# Mutating a nanobody against a lumazine-binding protein

The target was a lumazine-binding protein from Sphingobacterium.

Target sequence: MILNTYLEAVTVGSIDLNKFLFADDFQYSNVNNNDRAGKKEYIKFLKANKGNKYDCRSSYEILSQDGKVCVAKATMAFDNFTRVDYITLNQGKDGWKVSKVETTYP

Starting nanobody, numbered sequentially rather than by an antibody scheme: QVQLVESGGGLVQAGDSLRLSCAASGLTIGYVDMGWFRQAPGREREFVASILAFGHTTYGTDSVKGRFAISRDNAKNTMYLQMNSLKPEDTAVYYCAAGAGSSRASSWRYWGQGTQVTVSS

Predicted structure:
Amino acid sequence: MILNTYLEAVTVGSIDLNKFLFADDFQYSNVNNNDRAGKKEYIKFLKANKGNKYDCRSSYEILSQDGKVCVAKATMAFDNFTRVDYITLNQGKDGWKVSKVETTYP
Amino acid sequence: QVQLVESGGGLVQAGDSLRLSCAASGLTIGYVDMGWFRQAPGREREFVASILAFGHTTYGTDSVKGRFAISRDNAKNTMYLQMNSLKPEDTAVYYCAAGAGSSRASSWRYWGQGTQVTVSS
């Protein structure tokens, strides 16, 4: 499932599936500070963290699924903070891909 | 191979300020989580602060958060810890770390050798 693959890429640093996960128009943002990244930069971030395993409990839940659009909430609970990613997936010609990730630190 | 080198420690008086630096090589600090820990004699390493790849910062205690500020300069590949209003209880060896984001020392993959900060009354 693509959401499990996304969580593994972020929390365990998997290497080659990142290019297949993301739509060409993918956008990342940190909502708290307005940092943004496109597909190329976010993949560089993931590659730079290859082998860096996050010490967190992770889970996700589907918030909505309507035709070719799915929105999920991924929670990564660390000892001293929580990261929440709101993930938009779109179904296109090549299957489901992540088109947007919005991170908040509640 | 990754190398982290701390600098900027020293002996200061209570109330003084110091800025610690952590120069990195073998990784790009803008893409990884970076953090500061400290260890006083006979104590466990204590989390001080972290700055995550996309700029989110966390601090260990309320007293540190009000006095210390973590930052980085991606062009110099260097992380900083600005320490203001220093107190004798801030005396410790300060270590930089990379790769985890957590307050748990065991989670961090890369470590520097440490720099001594001594705050006298």

Every structure and binding effect described here was computed, not measured.

## 1. V32->Y and W108->Y

The nanobody's V32, in CDR1, grazed target A48, N49 and N52, while its W108, in CDR3, made no lasting contact. The variant with V32->Y and W108->Y was predicted to bind more weakly than the starting design, which remained the baseline.

Y32 formed a hydrogen bond to the backbone of target A48, but neighbouring Y31 lost its bond to target E41. The larger ring may have disturbed the loop, though W108->Y could also have mattered.

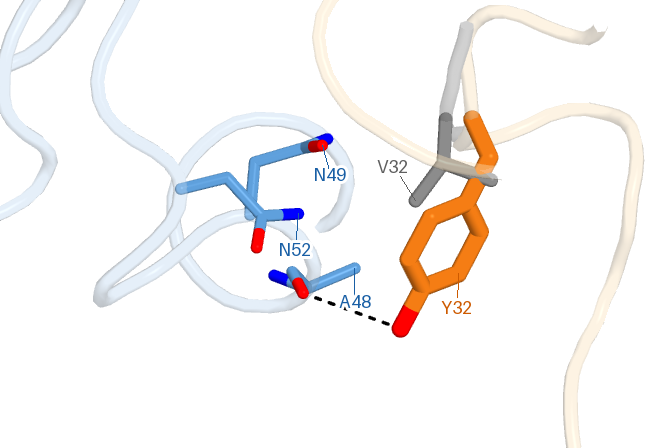
V32->Y, with the old side chain gray, the new one orange, and target A48, N49 and N52 blue. Only one of the repeated predictions is pictured each time, with dashes for its possible hydrogen bonds; the text goes by what most predictions agree on, which may be fewer bonds.

## 2. D33->N

D33, in CDR1, hydrogen-bonded to target Y54. Grafting D33->N onto the baseline improved its predicted grip, and the mutation was carried forward.

N33 only brushed target N49 and Y54, and the hydrogen bonds from Y31 to target E41 and from the S103 backbone to target N80 disappeared. The contacts therefore did not explain the gain. Possibly a neutral amide cost less to shield from water than a carboxylate of the same shape.

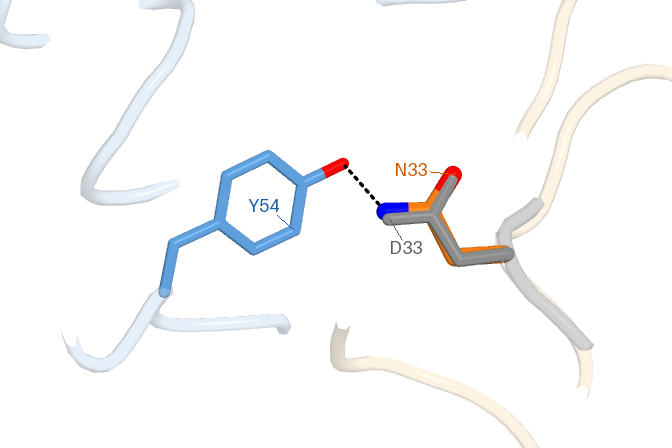
D33->N beside target Y54.

## 3. L52->F and G99->K

L52, in CDR2, rested against target F81 and Y105, and G99, in CDR3, just reached target N52. Here L52->F with G99->K sharply lowered predicted binding, and the baseline stood.

No reliable binding arrangement emerged. Both mutations added bulk, so crowding at either site was plausible.

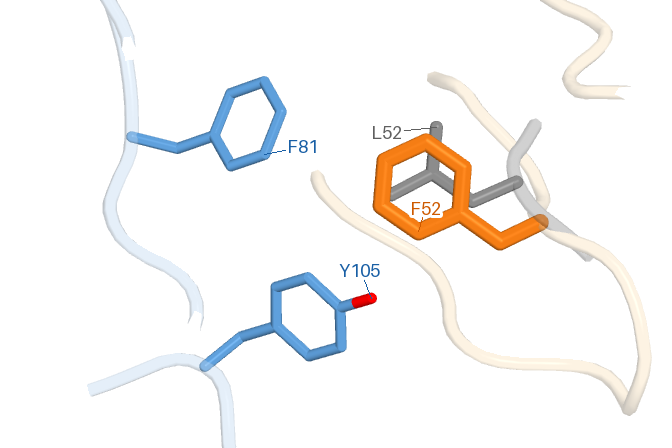
L52->F with target F81 and Y105.

## 4. H56->R

H56, in CDR2, lay against target Y105. Relative to the baseline, H56->R was expected to bind far worse, and it was dropped.

The variant could not be placed on the target with confidence. This single mutation showed that the position was sensitive, perhaps because a compact ring suited the tyrosine surface better than a long, charged chain.

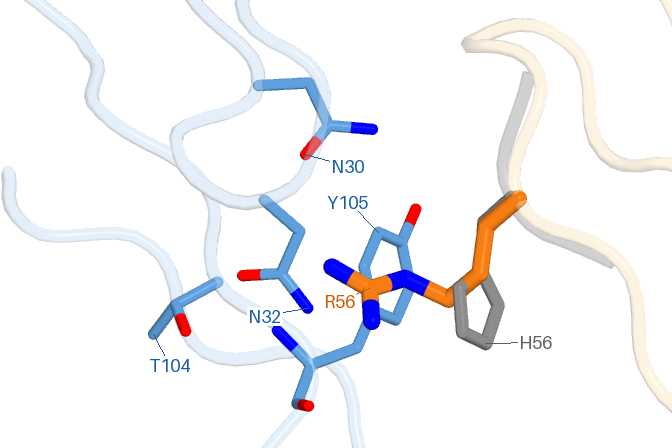
H56->R laid onto the earlier pose, near target N30, N32 and Y105.

## 5. H56->V and S102->R

H56 contacted target Y105, while S102, in CDR3, skimmed target D55, F78, D79 and N80. With H56->V and S102->R, modelled binding was much weaker than that of the baseline, and neither was kept.

The pose was too uncertain to interpret. Losing the histidine ring, accommodating a large arginine, or both might have been responsible.

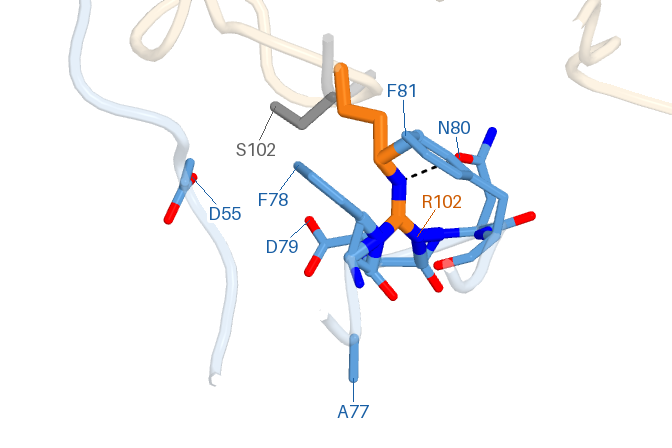
S102->R with target D55, F78, D79 and N80.

## 6. A53->I and R104->Y

A53, in CDR2, sat against target F45, and R104, in CDR3, formed salt bridges with target D55 and D79. Adding A53->I and R104->Y greatly loosened the predicted grip, so the baseline was retained.

No dependable pose was found. Tyrosine could not replace arginine's charge beside two aspartates, and isoleucine may have been too large for alanine's space, but this step did not separate the two.

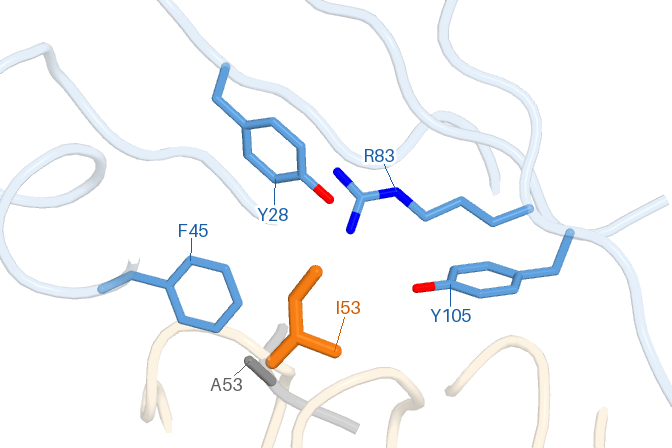
A53->I among target Y28, F45, R83 and Y105.

## 7. Y31->L and N33->E

In CDR1, Y31 packed against target E41, K44, F45 and A48, with a backbone hydrogen bond to target N49, and N33 lightly touched target N49 and Y54. Here Y31->L with N33->E cut computed binding severely, and both were discarded.

The new contacts could not be assigned. Leucine offered less surface than tyrosine, and glutamate restored the charge removed in step 2, so either could have hurt.

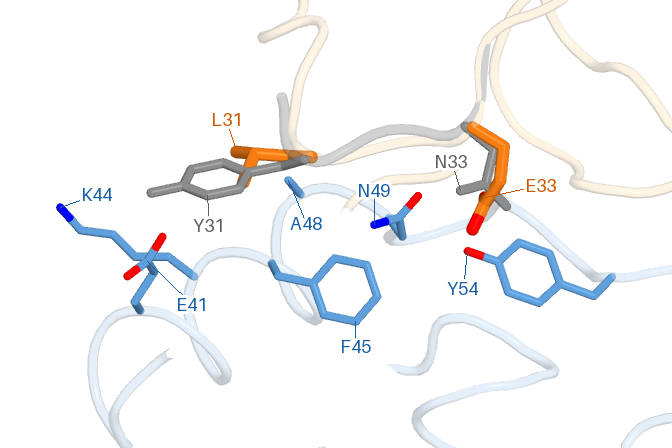
Y31->L and N33->E laid onto the earlier pose, with target E41, K44, F45, A48, N49 and Y54.

## 8. G55->N and T58->V

In CDR2, G55 grazed target N33 and D35, and T58 leaned on target F81. Relative to the baseline, G55->N with T58->V was predicted to bind better. Both joined D33->N in the new baseline.

N55 gained a hydrogen bond to target D35, and V58 kept the contact with target F81. An amide can donate to a carboxylate, and swapping a hydroxyl for a methyl suits an aromatic neighbour. Either may have helped, since neither was tried alone.

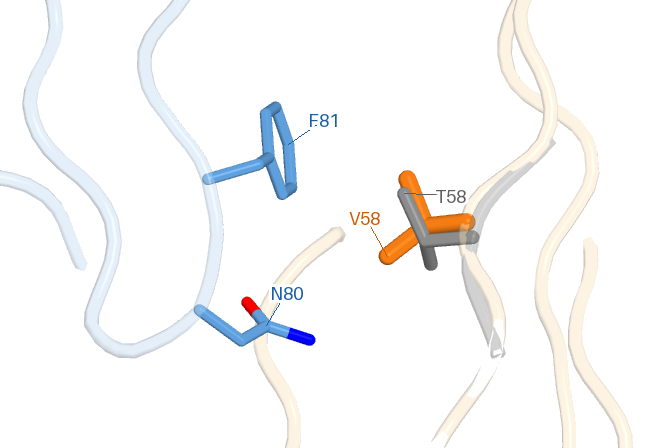
T58->V beside target N80 and F81.

## 9. V32->L and H56->V

The nanobody's V32 lay at the fringe of target A48, N49 and N52, and its H56 met target Y105. The V32->L and H56->V variant had weaker predicted binding than the baseline and was set aside.

L32 packed against target N49, V56 still reached target Y105, and S102 gained a hydrogen bond to target D55, so the contacts gave no clear reason. The milder loss than in step 5 hinted that S102->R had contributed there, although the baselines differed.

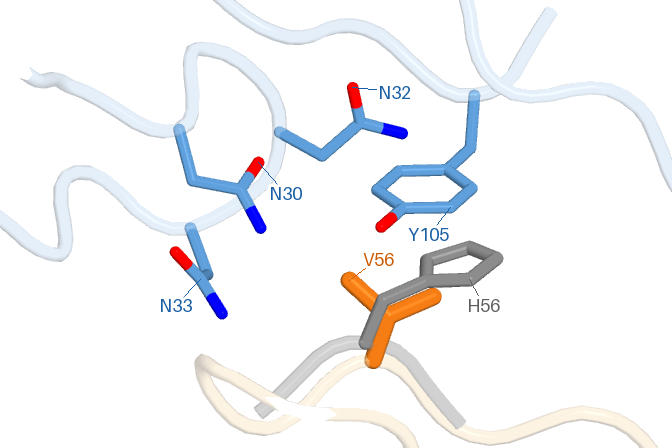
H56->V with target N30, N32, N33 and Y105.

## 10. F54->K and R109->L

F54, in CDR2, nestled among target Y28, A37, Y42 and F45, its backbone bonding to target N30 and N33. R109, in CDR3, hydrogen-bonded to target N52 and the backbone of target K50 and G51. Grafting on F54->K and R109->L drastically weakened the modelled grip, and the baseline stayed.

No trustworthy pose resulted. Lysine probably suited the aromatic pocket poorly, and leucine's side chain could not supply arginine's hydrogen bonds.

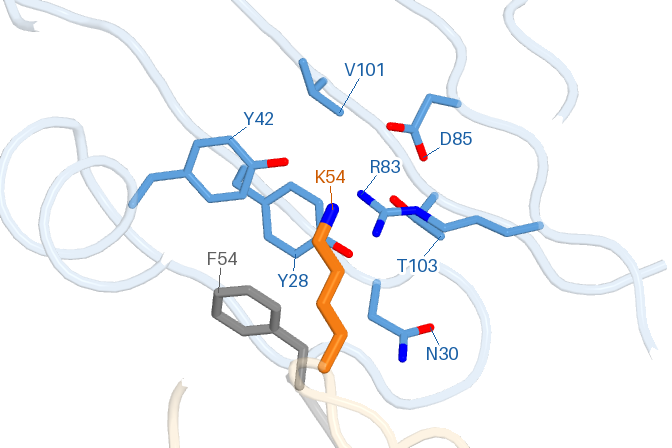
F54->K laid onto the earlier pose, near target Y28, N30, Y42, R83 and D85.

## 11. H56->K and G99->A

The nanobody's H56 rested on target Y105, and its G99 brushed target N52 and Y54. Here H56->K with G99->A lowered predicted binding, and neither was adopted.

K56 still met target Y105 and A99 packed against target N52, but R109 lost its bond to the backbone of target K50 and its packing on target G51. The added methyl may have nudged CDR3, or lysine may have been a poor substitute for the ring.

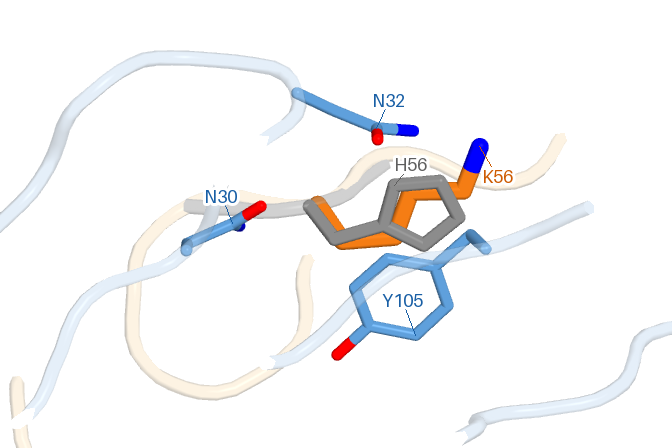
H56->K near target N30, N32 and Y105.

## 12. Y31->L and L52->T

The nanobody's Y31 spanned the target helix from E41 to N49, and its L52 bridged target F81 and Y105. Relative to the baseline, Y31->L with L52->T was expected to bind far worse, and the pair was rejected.

L31 held only target F45 and A48, T52 scarcely reached its two aromatic partners, and R109 lost the same contacts as in step 11. The smaller side chains probably left both patches underpacked.

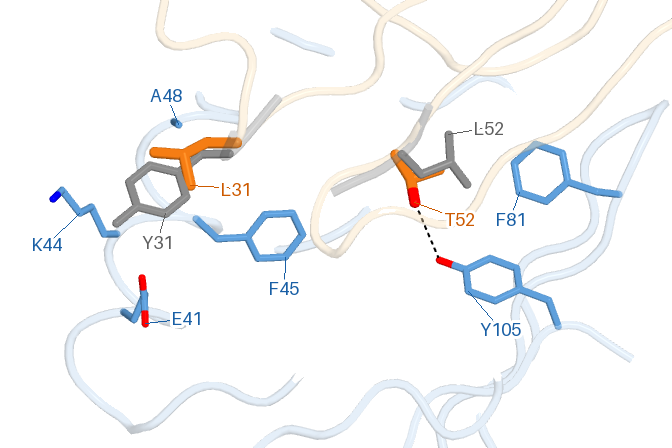
Y31->L and L52->T with target E41, K44, F45, A48, F81 and Y105.

## 13. Y31->I and F54->N

The nanobody's Y31 covered the target helix and its F54 filled the adjoining pocket, both touching target F45. With Y31->I and F54->N, computed binding was far weaker than that of the baseline, which was kept.

The variant's placement was uncertain. Removing both rings likely stripped away much of the nonpolar contact, though the share of each was unknown.

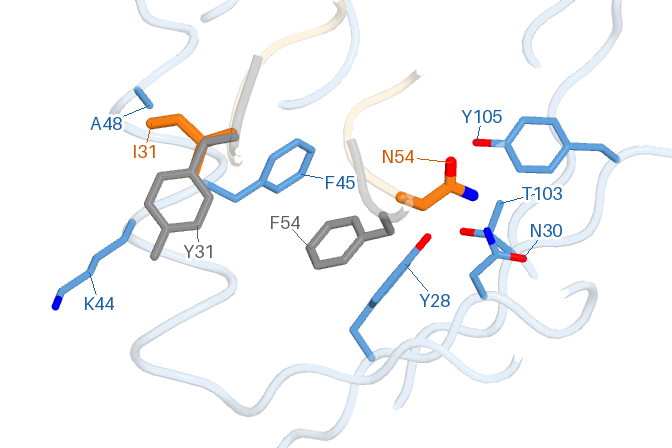
F54->N and Y31->I laid onto the earlier pose, with target Y28, N30, K44, F45 and A48.

## 14. V58->P

V58, in CDR2, packed against target F81. Introducing V58->P loosened the baseline's predicted grip, so valine stayed.

P58 had no persistent contact, although the nanobody's Y59 now met target F81. The hydrogen bonds from the F54 backbone to target N33 and from N55 to target D35 vanished. Proline restricts the backbone and lacks an amide hydrogen, so it may have reshaped CDR2.

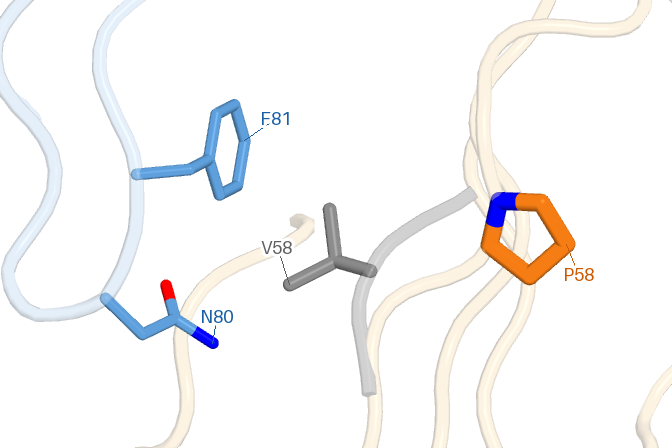
V58->P beside target N80 and F81.

## 15. N33->L and A100->V

N33, in CDR1, and A100, in CDR3, each made glancing contact with target Y54. Here N33->L with A100->V greatly reduced predicted binding, and neither was carried forward.

Both new side chains packed against target Y54, and V100 also met target K53 and formed a backbone-to-backbone hydrogen bond with target D55. S102 and S107 gained bonds to that aspartate too, while R109 lost contacts with target K50 and G51. The extra bulk perhaps displaced CDR3, but the contacts alone did not explain so large a loss.

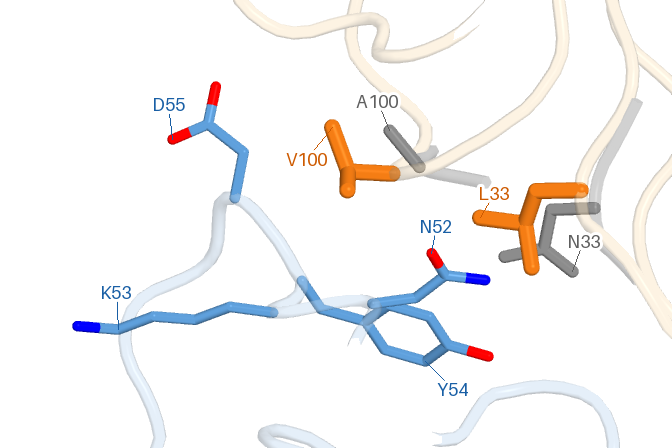
A100->V and N33->L with target N52, K53, Y54 and D55.

## 16. N33->T and N55->T

The nanobody's N33 grazed target Y54, and its N55 hydrogen-bonded to target D35. Relative to the baseline, N33->T with N55->T was modelled as binding much worse, and both were dropped.

The nanobody adopted a different pose, in which T55 bonded to target D35 through backbone and side chain, and T33 just reached the same residue. Threonine's branching near the backbone may have disfavoured the earlier arrangement at either site.

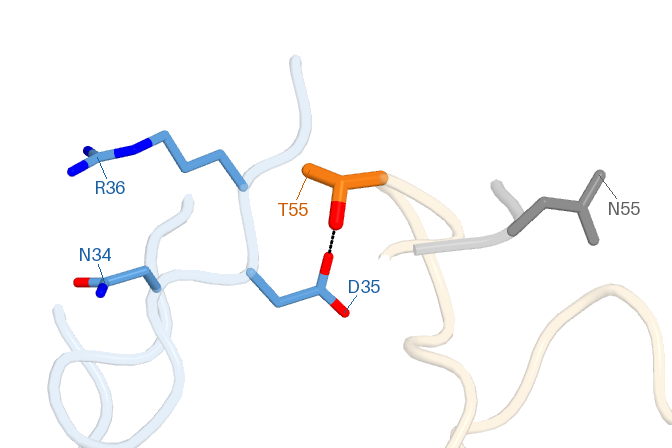
N55->T with the old binder laid onto the new pose, beside target N34, D35 and R36.

## 17. S102->Y

S102, in CDR3, lightly touched target D55, F78, D79 and N80. The S102->Y variant was predicted to bind far more weakly than the baseline and was not kept.

Y102 packed against target F78, N80 and F81. However, L52 lost its packing on target Y105, and S103 lost its backbone bond to target D79 and its packing on target N80. The ring apparently made room for itself at the expense of existing contacts.

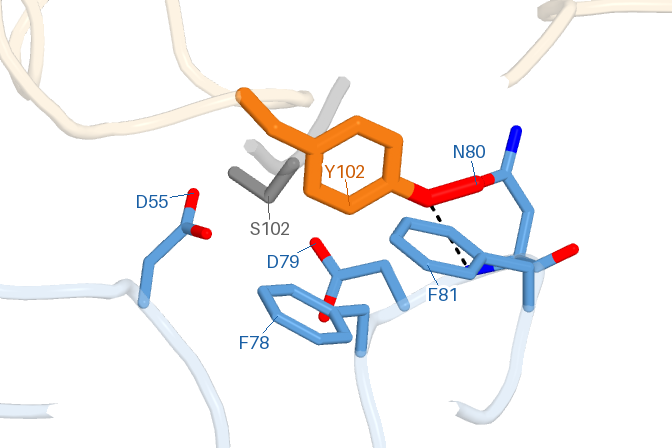
S102->Y with target D55, F78, D79, N80 and F81.

## The resulting design and what the target favored

The best design came from step 8 and carried D33->N, G55->N and T58->V. It was predicted to bind far better than the start, with moderate confidence in the modelled interface.

Final sequence: QVQLVESGGGLVQAGDSLRLSCAASGLTIGYVNMGWFRQAPGREREFVASILAFNHTVYGTDSVKGRFAISRDNAKNTMYLQMNSLKPEDTAVYYCAAGAGSSRASSWRYWGQGTQVTVSS

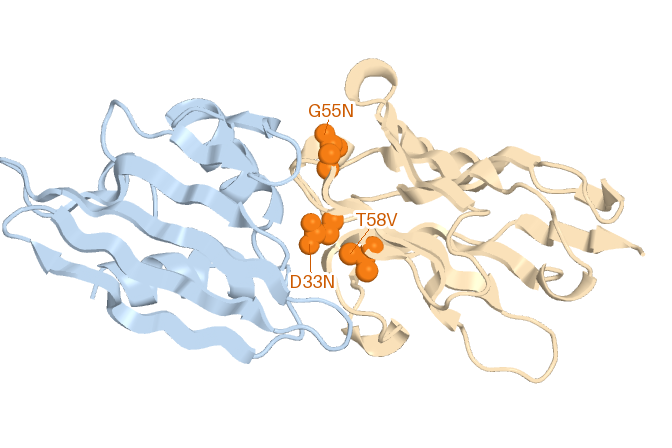
The final complex, with the target pale blue, the binder pale orange and the side chains that differ from the start as orange spheres.

The predictions favored a binder with an aromatic and nonpolar centre: Y31 along the target helix, F54 among target Y28, Y42 and F45, and small A53 beside target F45. The binder's L52, H56 and V58 covered target F81 and Y105, and every variant replacing that histidine fared worse.

Around this centre, they favored matched polar groups. The binder's S103, positively charged R104 and S107 faced the acidic patch of target D55 and D79, and R109 donated hydrogen bonds to the target loop from K50 to N52. Neutral asparagine did best at binder position 33, and another at binder position 55 reached target D35.

The predictions argued against bulk at binder position 102, proline at 58, arginine at 56 and negative charge at 33. Less directly, because those mutations came in pairs, they also disfavored removing the binder's rings at 31 and 54 or its arginines at 104 and 109, resizing L52, and enlarging positions 32, 53, 99 or 100. New contacts often accompanied weaker predicted binding, so the favored side chains were those that fitted without disturbing the packing around them.